Student: The target is a TraR/DksA family transcriptional regulator from an Actinomycetota bacterium.

Target sequence: MTDTTSQPFTKDELVEIRAGLAQQAATLRHDLADTRSDIDGITQDSGSAAGDDLADSGSKIFEREQEMYVAEQISESLSQVLFAIERIDEGTYGICEDCGLQIGRERLEAYPRATLCMSCKKRRAREG

Starting nanobody, numbered sequentially along the chain: EVQLVESGGGLVQAGGSLRLSCVASGITDPSAPMAWYRQPPGNERDWVATIKGEETQYADSVKGRFTVSRDNAKNTLYLQMNSLEPEDTATYYCWDNKNRIWGQGTLVTVSS

Computed backbone of the complex, before any changes:
């Protein structure tokens, strides 16, 4: 059995996958908004704190940078989810980026955002 | 902008042969996979065959009967279909994996 010979999803199955991805997108959008609100709070405290010493200002800068990394991870995850939804709407969901074959059904059920079939993922890991 | 135009579809009797062509226009990457898919009436689009470089792969249902090939100088993908059966009736689509675009499709009807 290989990922490259999987049956395509039915129309009803794609509706369910899309609904799950839409819920993930809503959650990620909320998380991103919260993280950006936290970043704005750190920035406001820095801008409103007149006369702070360098150690206090450096600590706030470092804290802000950590929150920005979290926001970047959330934003990347959101982009992947939205891209998967777009592929469903265009009729291209599940086509492997490397070999052009269908990504295995089991893999997409576990990892709806997958862009590589299992064979191509293993090949990249072995070669990289 | 890359565009794909399929041709060669038509009506053929069972046991017959057809050759489909897909001409790519615009900038293409000859190392990227290209593929044939088909959509039977009232059904979902199914994978048929893929070519990446000189490597080919086929769906079990067409293996031994269909041959995919590629002429990079003409930017053309071919599908030679032999021993056609009524179950092969479908709209056949060309797929460019790098650009993630479909052609318009060409209808193949196999009568018994």
């Amino acid at each position: 059995m290989t990922d490259t010979t999987s049956q395509p999803f039915t129309k009803d199955e794609l509706v369910e996958i899309r609904a799950g991805l839409a819920q993930q997108a809503a959650t990620l959008r909320h998380d991103l908004a919260d993280t950006r609100s936290d970043i704005d709070g750190i920035t406001q405290d820095s801008g409103s704190a007149a006369g702070d010493d360098l150690a206090d200002s450096g600590s706030k800068i470092f804290e802000r940078e950590q929150e920005m990394y979290v926001a970047e991870q959330i934003s990347e995850s959101l982009s992947q989810v939205l891209f998967a939804i777009e592929r469903i709407d265009e009729g291209t969901y599940g086509i492997c980026e490397d070999c052009g074959l269908q990504i295995g059904r089991e893999r997409l059920e576990a990892y709806p955002r997958a862009t590589l079939c299992m064979s191509c993922k293993k090949r990249r890991a072995r070669e990289g | 902008e890359v565009q794909l135009v399929e041709s060669g579809g038509g009506l053929v009797q069972a046991g017959g042969s057809l050759r489909l062509s897909c001409v790519a226009s615009g900038i293409t990457d000859p190392s990227a996979p290209m593929a044939w898919y088909r959509q039977p009436p009232g059904n979902e689009r199914d994978w048929v065959a893929t070519i990446k470089g000189e490597e080919t792969q086929y769906a079990d249902s067409v293996k031994g009967r269909f041959t995919v090939s590629r002429d990079n100088a003409k930017n053309t993908l071919y599908l030679q279909m032999n021993s056609l059966e009524p179950e092969d009736t479908a709209t056949y689509y060309c797929w460019d994996n790098k650009n993630r675009i479909w052609g318009q499709g060409t209808l193949v009807t196999v009568s018994s």

All structures and binding outcomes here are computed rather than measured.

What does Q57R+N97K+R100F do?

Tutor: It ranks lower than the start. In the starting binder, Gln57 in CDR2 touches target Leu101, while Asn97 in CDR3 hydrogen-bonds to the backbone of target Cys96 and Glu97. Binder Arg100 lies against the like-charged target Arg87. The variant has no reliable pose, so its new contacts are unknown.

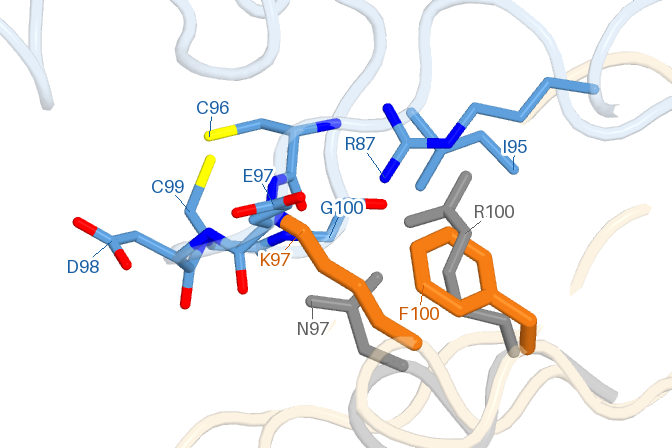
N97K+R100F is overlaid on the earlier pose, with old side chains gray, new ones orange, and target residues including Arg87, Cys96 and Glu97 blue. Only one of the repeated predictions is pictured each time, with dashes for its possible hydrogen bonds; some don't hold up in repeat predictions, and the text doesn't count them.

Student: And W95L+N97G+R100K?

Tutor: Predicted affinity decreases. Binder Trp95 rests on target Thr92 and Ile95. Leucine offers less surface, and glycine has no side chain to replace that of binder Asn97, so lost packing is a plausible cause.

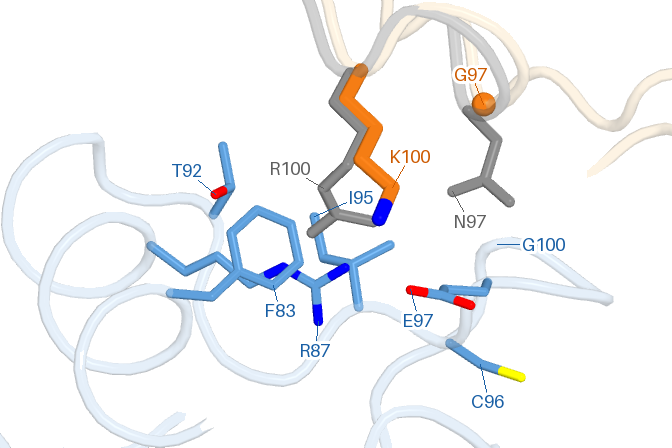
N97G+R100K is shown on the earlier pose near target Arg87, Thr92 and Ile95.

Student: How does T50M+N97Y fare?

Tutor: It is inferior to the start by the score. Binder Thr50 touches target Leu101, and binder Asn97 fits against target Gly100. Both replacements are larger and may crowd this target loop.

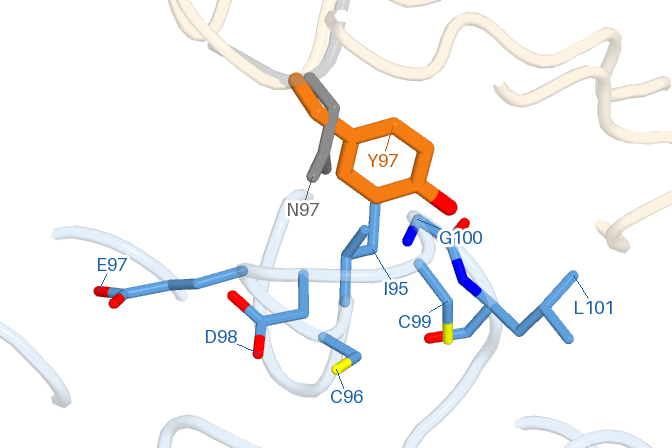
N97Y is placed on the earlier pose beside target Ile95 through Leu101.

Student: What about N97D+R100K?

Tutor: This variant is predicted to bind more weakly. Aspartate keeps the shape of binder Asn97 but cannot donate a side-chain hydrogen bond to the target backbone. Lysine keeps a positive charge where target Arg87 was close. Either edit could be responsible.

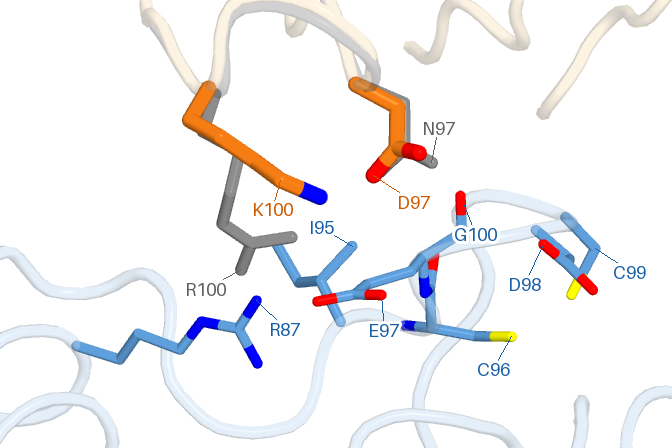
N97D+R100K appears on the earlier pose with target Arg87, Cys96 and Glu97.

Student: What happens with T28I+P30D+E55K?

Tutor: It ranks lower, so the start remains the best design so far. Binder Thr28 and Pro30 in CDR1 and Glu55 in CDR2 have no consistent target partners, so contacts do not explain this.

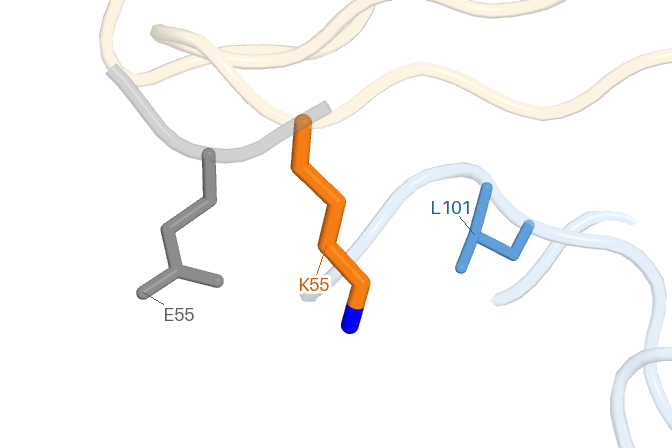
E55K is shown with target Leu101.

Student: And K52R+W95P?

Tutor: The pair is expected to reduce affinity. Binder Lys52 is near target Arg123, and arginine would preserve that repulsion. Proline removes the binder ring resting on target Thr92 and Ile95, and may distort the base of CDR3.

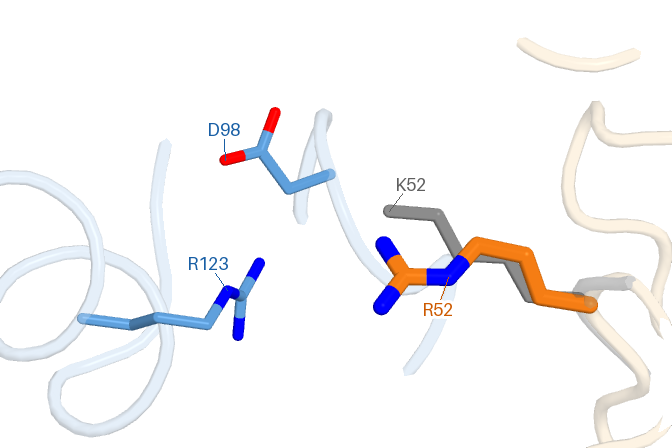
K52R is overlaid on the earlier pose near target Asp98 and Arg123.

Student: What does T50S+N97E give?

Tutor: Predicted affinity increases, and both edits carry forward. Binder Ser50 still touches target Leu101, while binder Glu97 exchanges the old backbone hydrogen bonds for a salt bridge to target Arg87. The pose shifts: binder Tyr37 gains contact with target Thr92, and binder Gln57 meets target Gln102 and hydrogen-bonds to its backbone. The charge pairing probably helps, though neither edit is tested alone.

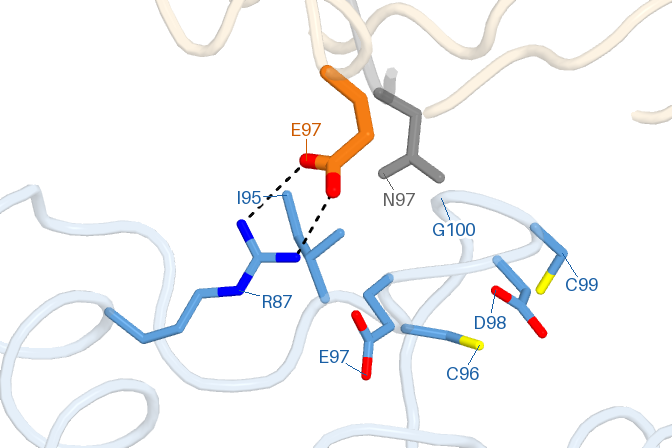
N97E is shown with target Arg87 and Ile95 through Gly100.

Student: From there, how does K52F+W95I+R100Y do?

Tutor: It ranks far lower. In the best design so far, binder Lys52 touches target Cys99, binder Trp95 covers target Glu90 and Thr92, and binder Arg100 forms salt bridges with target Glu86 and Glu90. Neutral tyrosine cannot keep those bridges, and isoleucine is smaller than tryptophan, so both charge pairing and packing probably suffer.

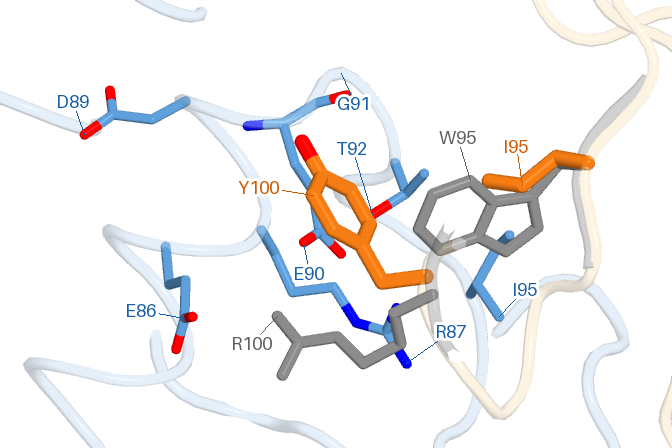
W95I+R100Y is placed on the earlier pose near target Glu86, Glu90 and Thr92.

Student: What about P33I+Q57F+E97D?

Tutor: It is predicted to bind more tightly and becomes the best design so far. Binder Ile33 in CDR1 keeps proline's contacts with target Cys99 and Gly100 and adds Asp98. Binder Phe57 gives up target Gln102 and lies across Cys99 and Leu101, a nonpolar surface suited to a ring. Binder Asp97 retains the bridge to target Arg87, although it sits near the acidic target Glu90.

Elsewhere, binder Asp46, Trp47 and Ser50 gain contact with target Pro8, Leu101 and Gly100, respectively, while binder Tyr37, Lys52 and Arg100 lose target Ile95, Cys99 and Phe83. Better hydrophobic coverage of the loop may explain the net gain.

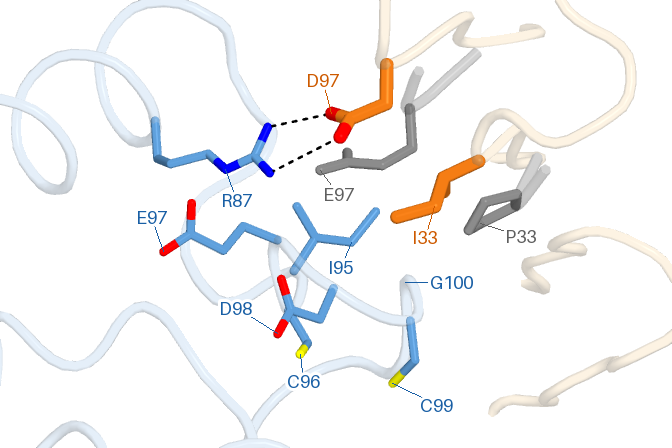
P33I+E97D is shown with target Arg87, Asp98, Cys99 and Gly100.

Student: And F57Q+R100K on that design?

Tutor: Predicted affinity decreases sharply. The binder loses its ring over target Cys99 and Leu101. Lysine stays positive but lacks arginine's broad guanidinium group, so it may bridge target Glu86 and Glu90 less well.

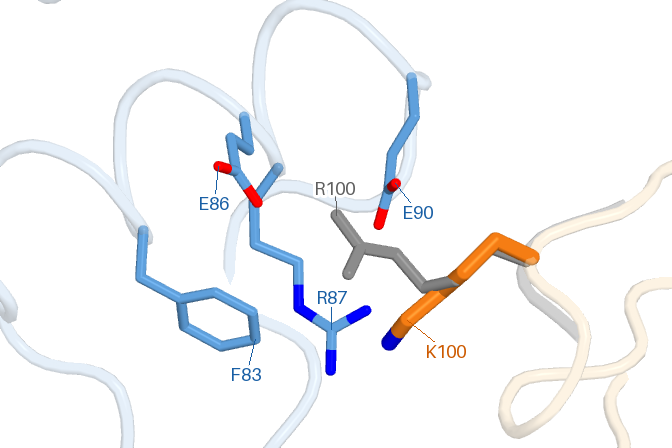
R100K appears on the earlier pose with target Phe83, Glu86, Arg87 and Glu90.

Student: How does I33V+R100E compare?

Tutor: It is far inferior by the score. Valine trims the binder side chain touching target Asp98 through Gly100. Glutamate reverses the charge facing target Glu86 and Glu90, likely turning attraction into repulsion.

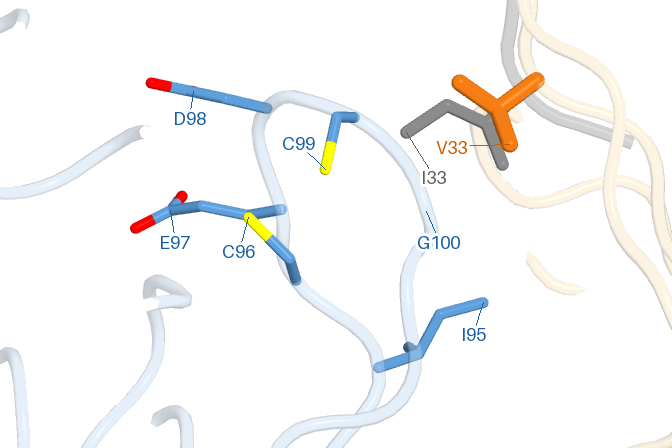
I33V is overlaid on the earlier pose beside target Asp98, Cys99 and Gly100.

Student: What comes of I33V+S50P+F57A?

Tutor: Much weaker binding is predicted. Binder Ser50 hydrogen-bonds to the backbone of target Gly100, and proline has no donor to offer. Shrinking binder Ile33 and Phe57 probably also strips packing from around target Cys99.

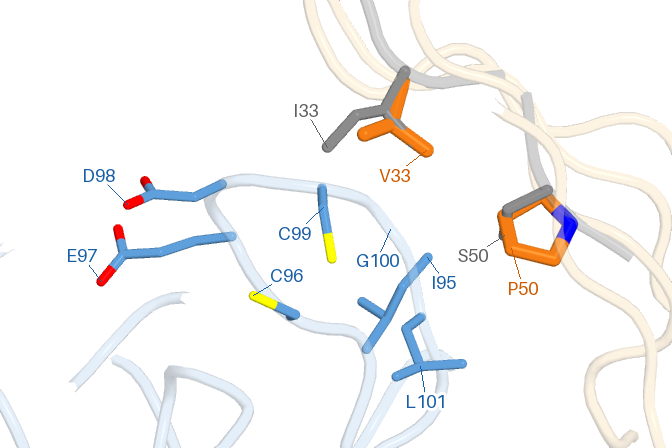
I33V+S50P is placed on the earlier pose near target Cys99, Gly100 and Leu101.

Student: And I33R+D97G?

Tutor: That ranks far below the best design so far. Glycine removes the binder acid paired with target Arg87. Arginine replaces the compact, nonpolar binder Ile33 and may fit poorly against target Cys99 and Gly100, despite target Asp98 nearby.

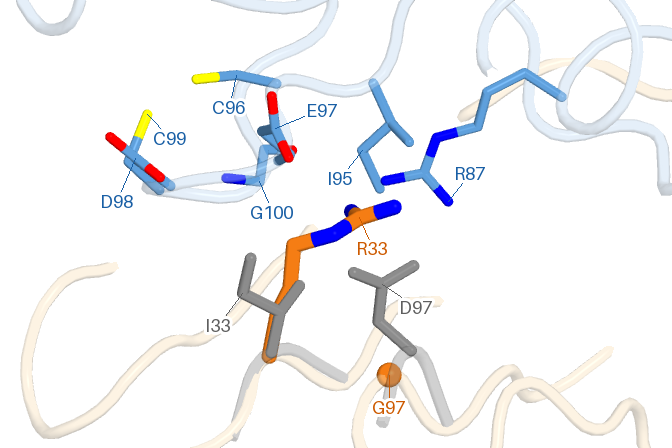
I33R+D97G appears on the earlier pose with target Arg87, Asp98 and Cys99.

Student: What about S50T+F57S?

Tutor: These edits are expected to reduce affinity greatly. Threonine restores the starting residue and keeps a hydroxyl, but adds a methyl near target Gly100. Serine cannot cover target Cys99 and Leu101 as binder Phe57 does, which may be the larger cost.

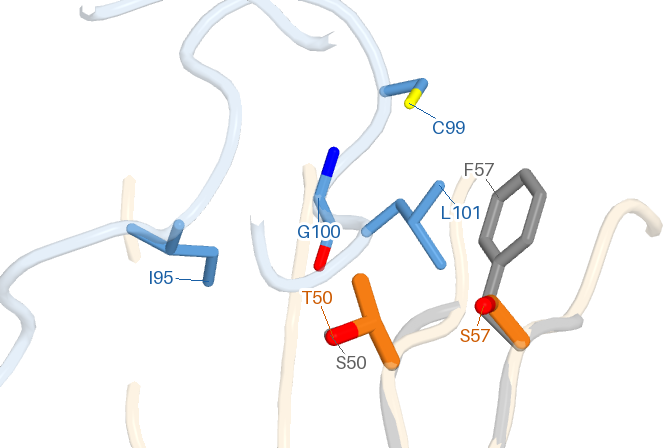
S50T+F57S is overlaid on the earlier pose beside target Cys99, Gly100 and Leu101.

Student: How does K52R+R100Y turn out?

Tutor: It ranks much lower. Beforehand, binder Lys52 hydrogen-bonds to the backbone of target Asp98, and binder Arg100 bridges target Glu86 and Glu90. The variant docks differently: binder Arg52 pairs with target Asp89 near the like-charged target Arg18, and binder Tyr100 meets target Ala25, Arg29 and Leu82. These contacts apparently do not make up for the old ones.

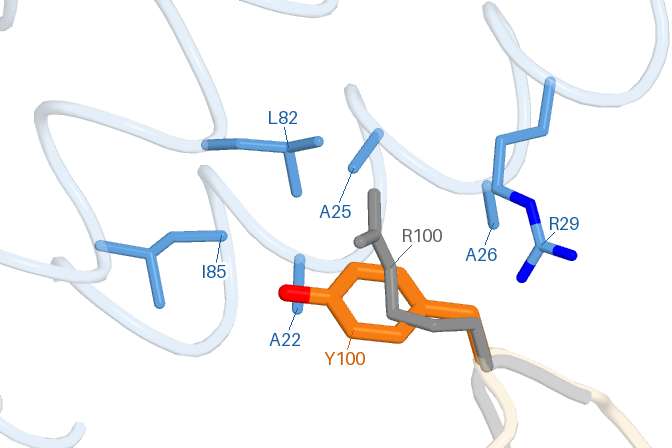
R100Y is shown near target Ala25, Arg29 and Leu82, with the old binder overlaid on the new pose.

Student: And I33M+D97A?

Tutor: Predicted affinity decreases steeply. Methionine is nonpolar like binder Ile33, but its flexible chain may settle less well on the target loop. Alanine cannot form the salt bridge to target Arg87.

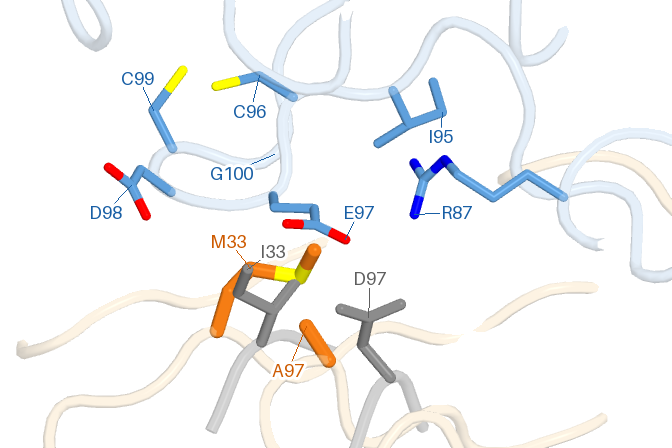
I33M+D97A is shown with target Arg87 and Ile95 through Gly100.

Student: What does W95S+D97Y+R100H do?

Tutor: It is predicted to bind far more weakly. CDR3 loses its ring against target Glu90 and Thr92, its acid for target Arg87, and its arginine for target Glu86 and Glu90. Histidine, short and mostly neutral, is probably a poor substitute there.

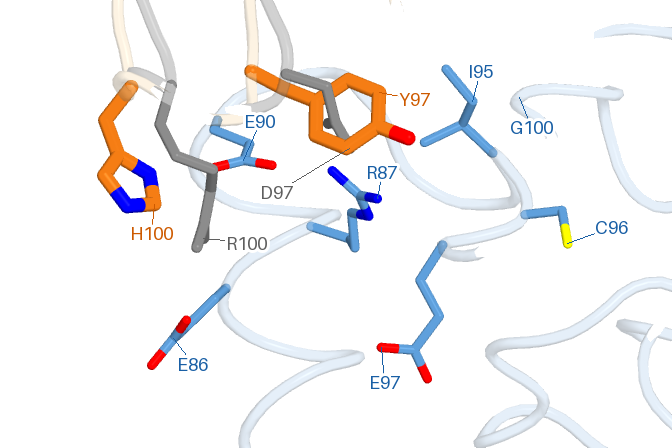
D97Y+R100H is placed on the earlier pose near target Glu86, Arg87 and Glu90.

Student: What about G53D+T56I?

Tutor: It ranks higher, and both edits are kept. Neither binder position makes a consistent target contact before or after. An effect on the shape of CDR2 is possible, but the contacts give no explanation.

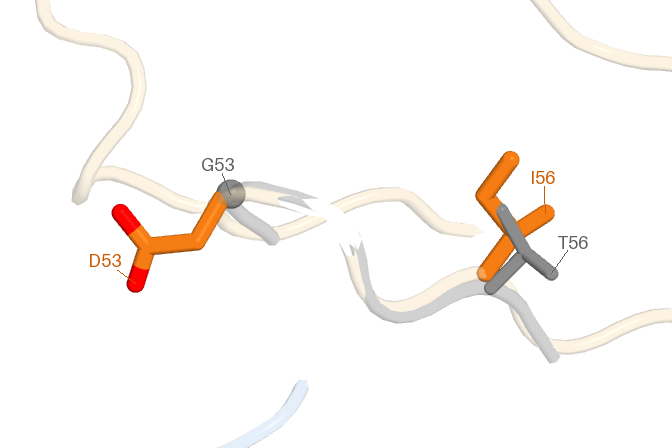
G53D+T56I is shown with no target residue close enough to draw.

Student: And A59R+D97S?

Tutor: It is far inferior by the score to the best design so far. Binder Ala59 has no regular target partner, and the variant's pose is too uncertain to place the arginine. Serine removes the binder charge paired with target Arg87, a likely contributor.

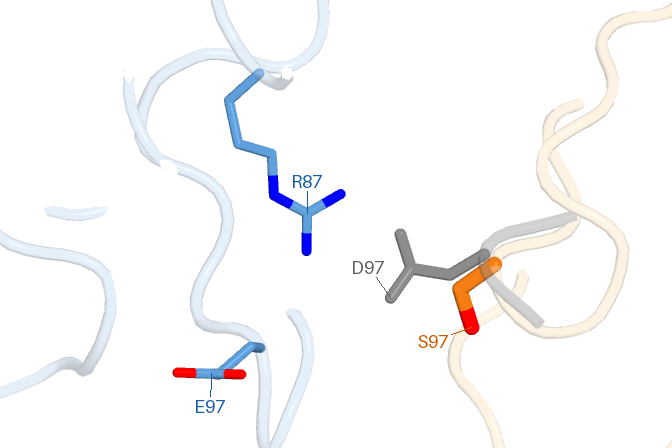
D97S appears on the earlier pose with target Arg87 and Glu97.

Student: Which design is best overall?

Tutor: The one carrying P33I+T50S+G53D+T56I+Q57F+N97D, which ranks far higher than the start and has a confidently predicted interface.

Its sequence is: EVQLVESGGGLVQAGGSLRLSCVASGITDPSAIMAWYRQPPGNERDWVASIKDEEIFYADSVKGRFTVSRDNAKNTLYLQMNSLEPEDTATYYCWDDKNRIWGQGTLVTVSS

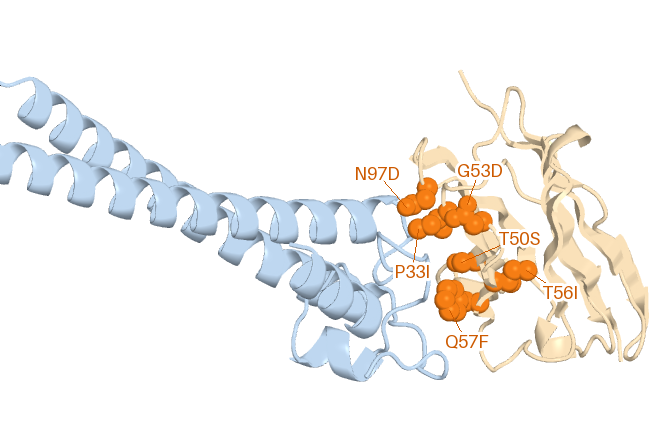
The final complex is shown with the target pale blue, the binder pale orange, and side chains that differ from the start as orange spheres.

Student: What does this target want from a binder?

Tutor: The predictions favor matching charges on the target's helix and close packing on the loop that follows it. The edits always come in groups, so each position's role is an inference.

At the helix, they favor an acid at binder position 97 for target Arg87, and binder Arg100 for target Glu86 and Glu90. Alongside, the aromatic binder residues Tyr37, Trp95 and Trp102 gather around target Thr92.

At the loop, they favor hydrophobic binder Ile33 and Phe57, supported by Trp47, over target Cys99 through Leu101. The small, polar binder Ser50 hydrogen-bonds to the backbone of target Gly100, and binder Lys52 to that of target Asp98. Binder Asp53 and Ile56 are favored as a pair, for no visible reason.

The predictions argue against removing the acid at binder position 97, shrinking binder Phe57, or putting proline at binder position 50 or 95. They also favor leaving binder Trp95 and Arg100 alone: every variant replacing either ranks lower, even when lysine preserves the arginine's charge.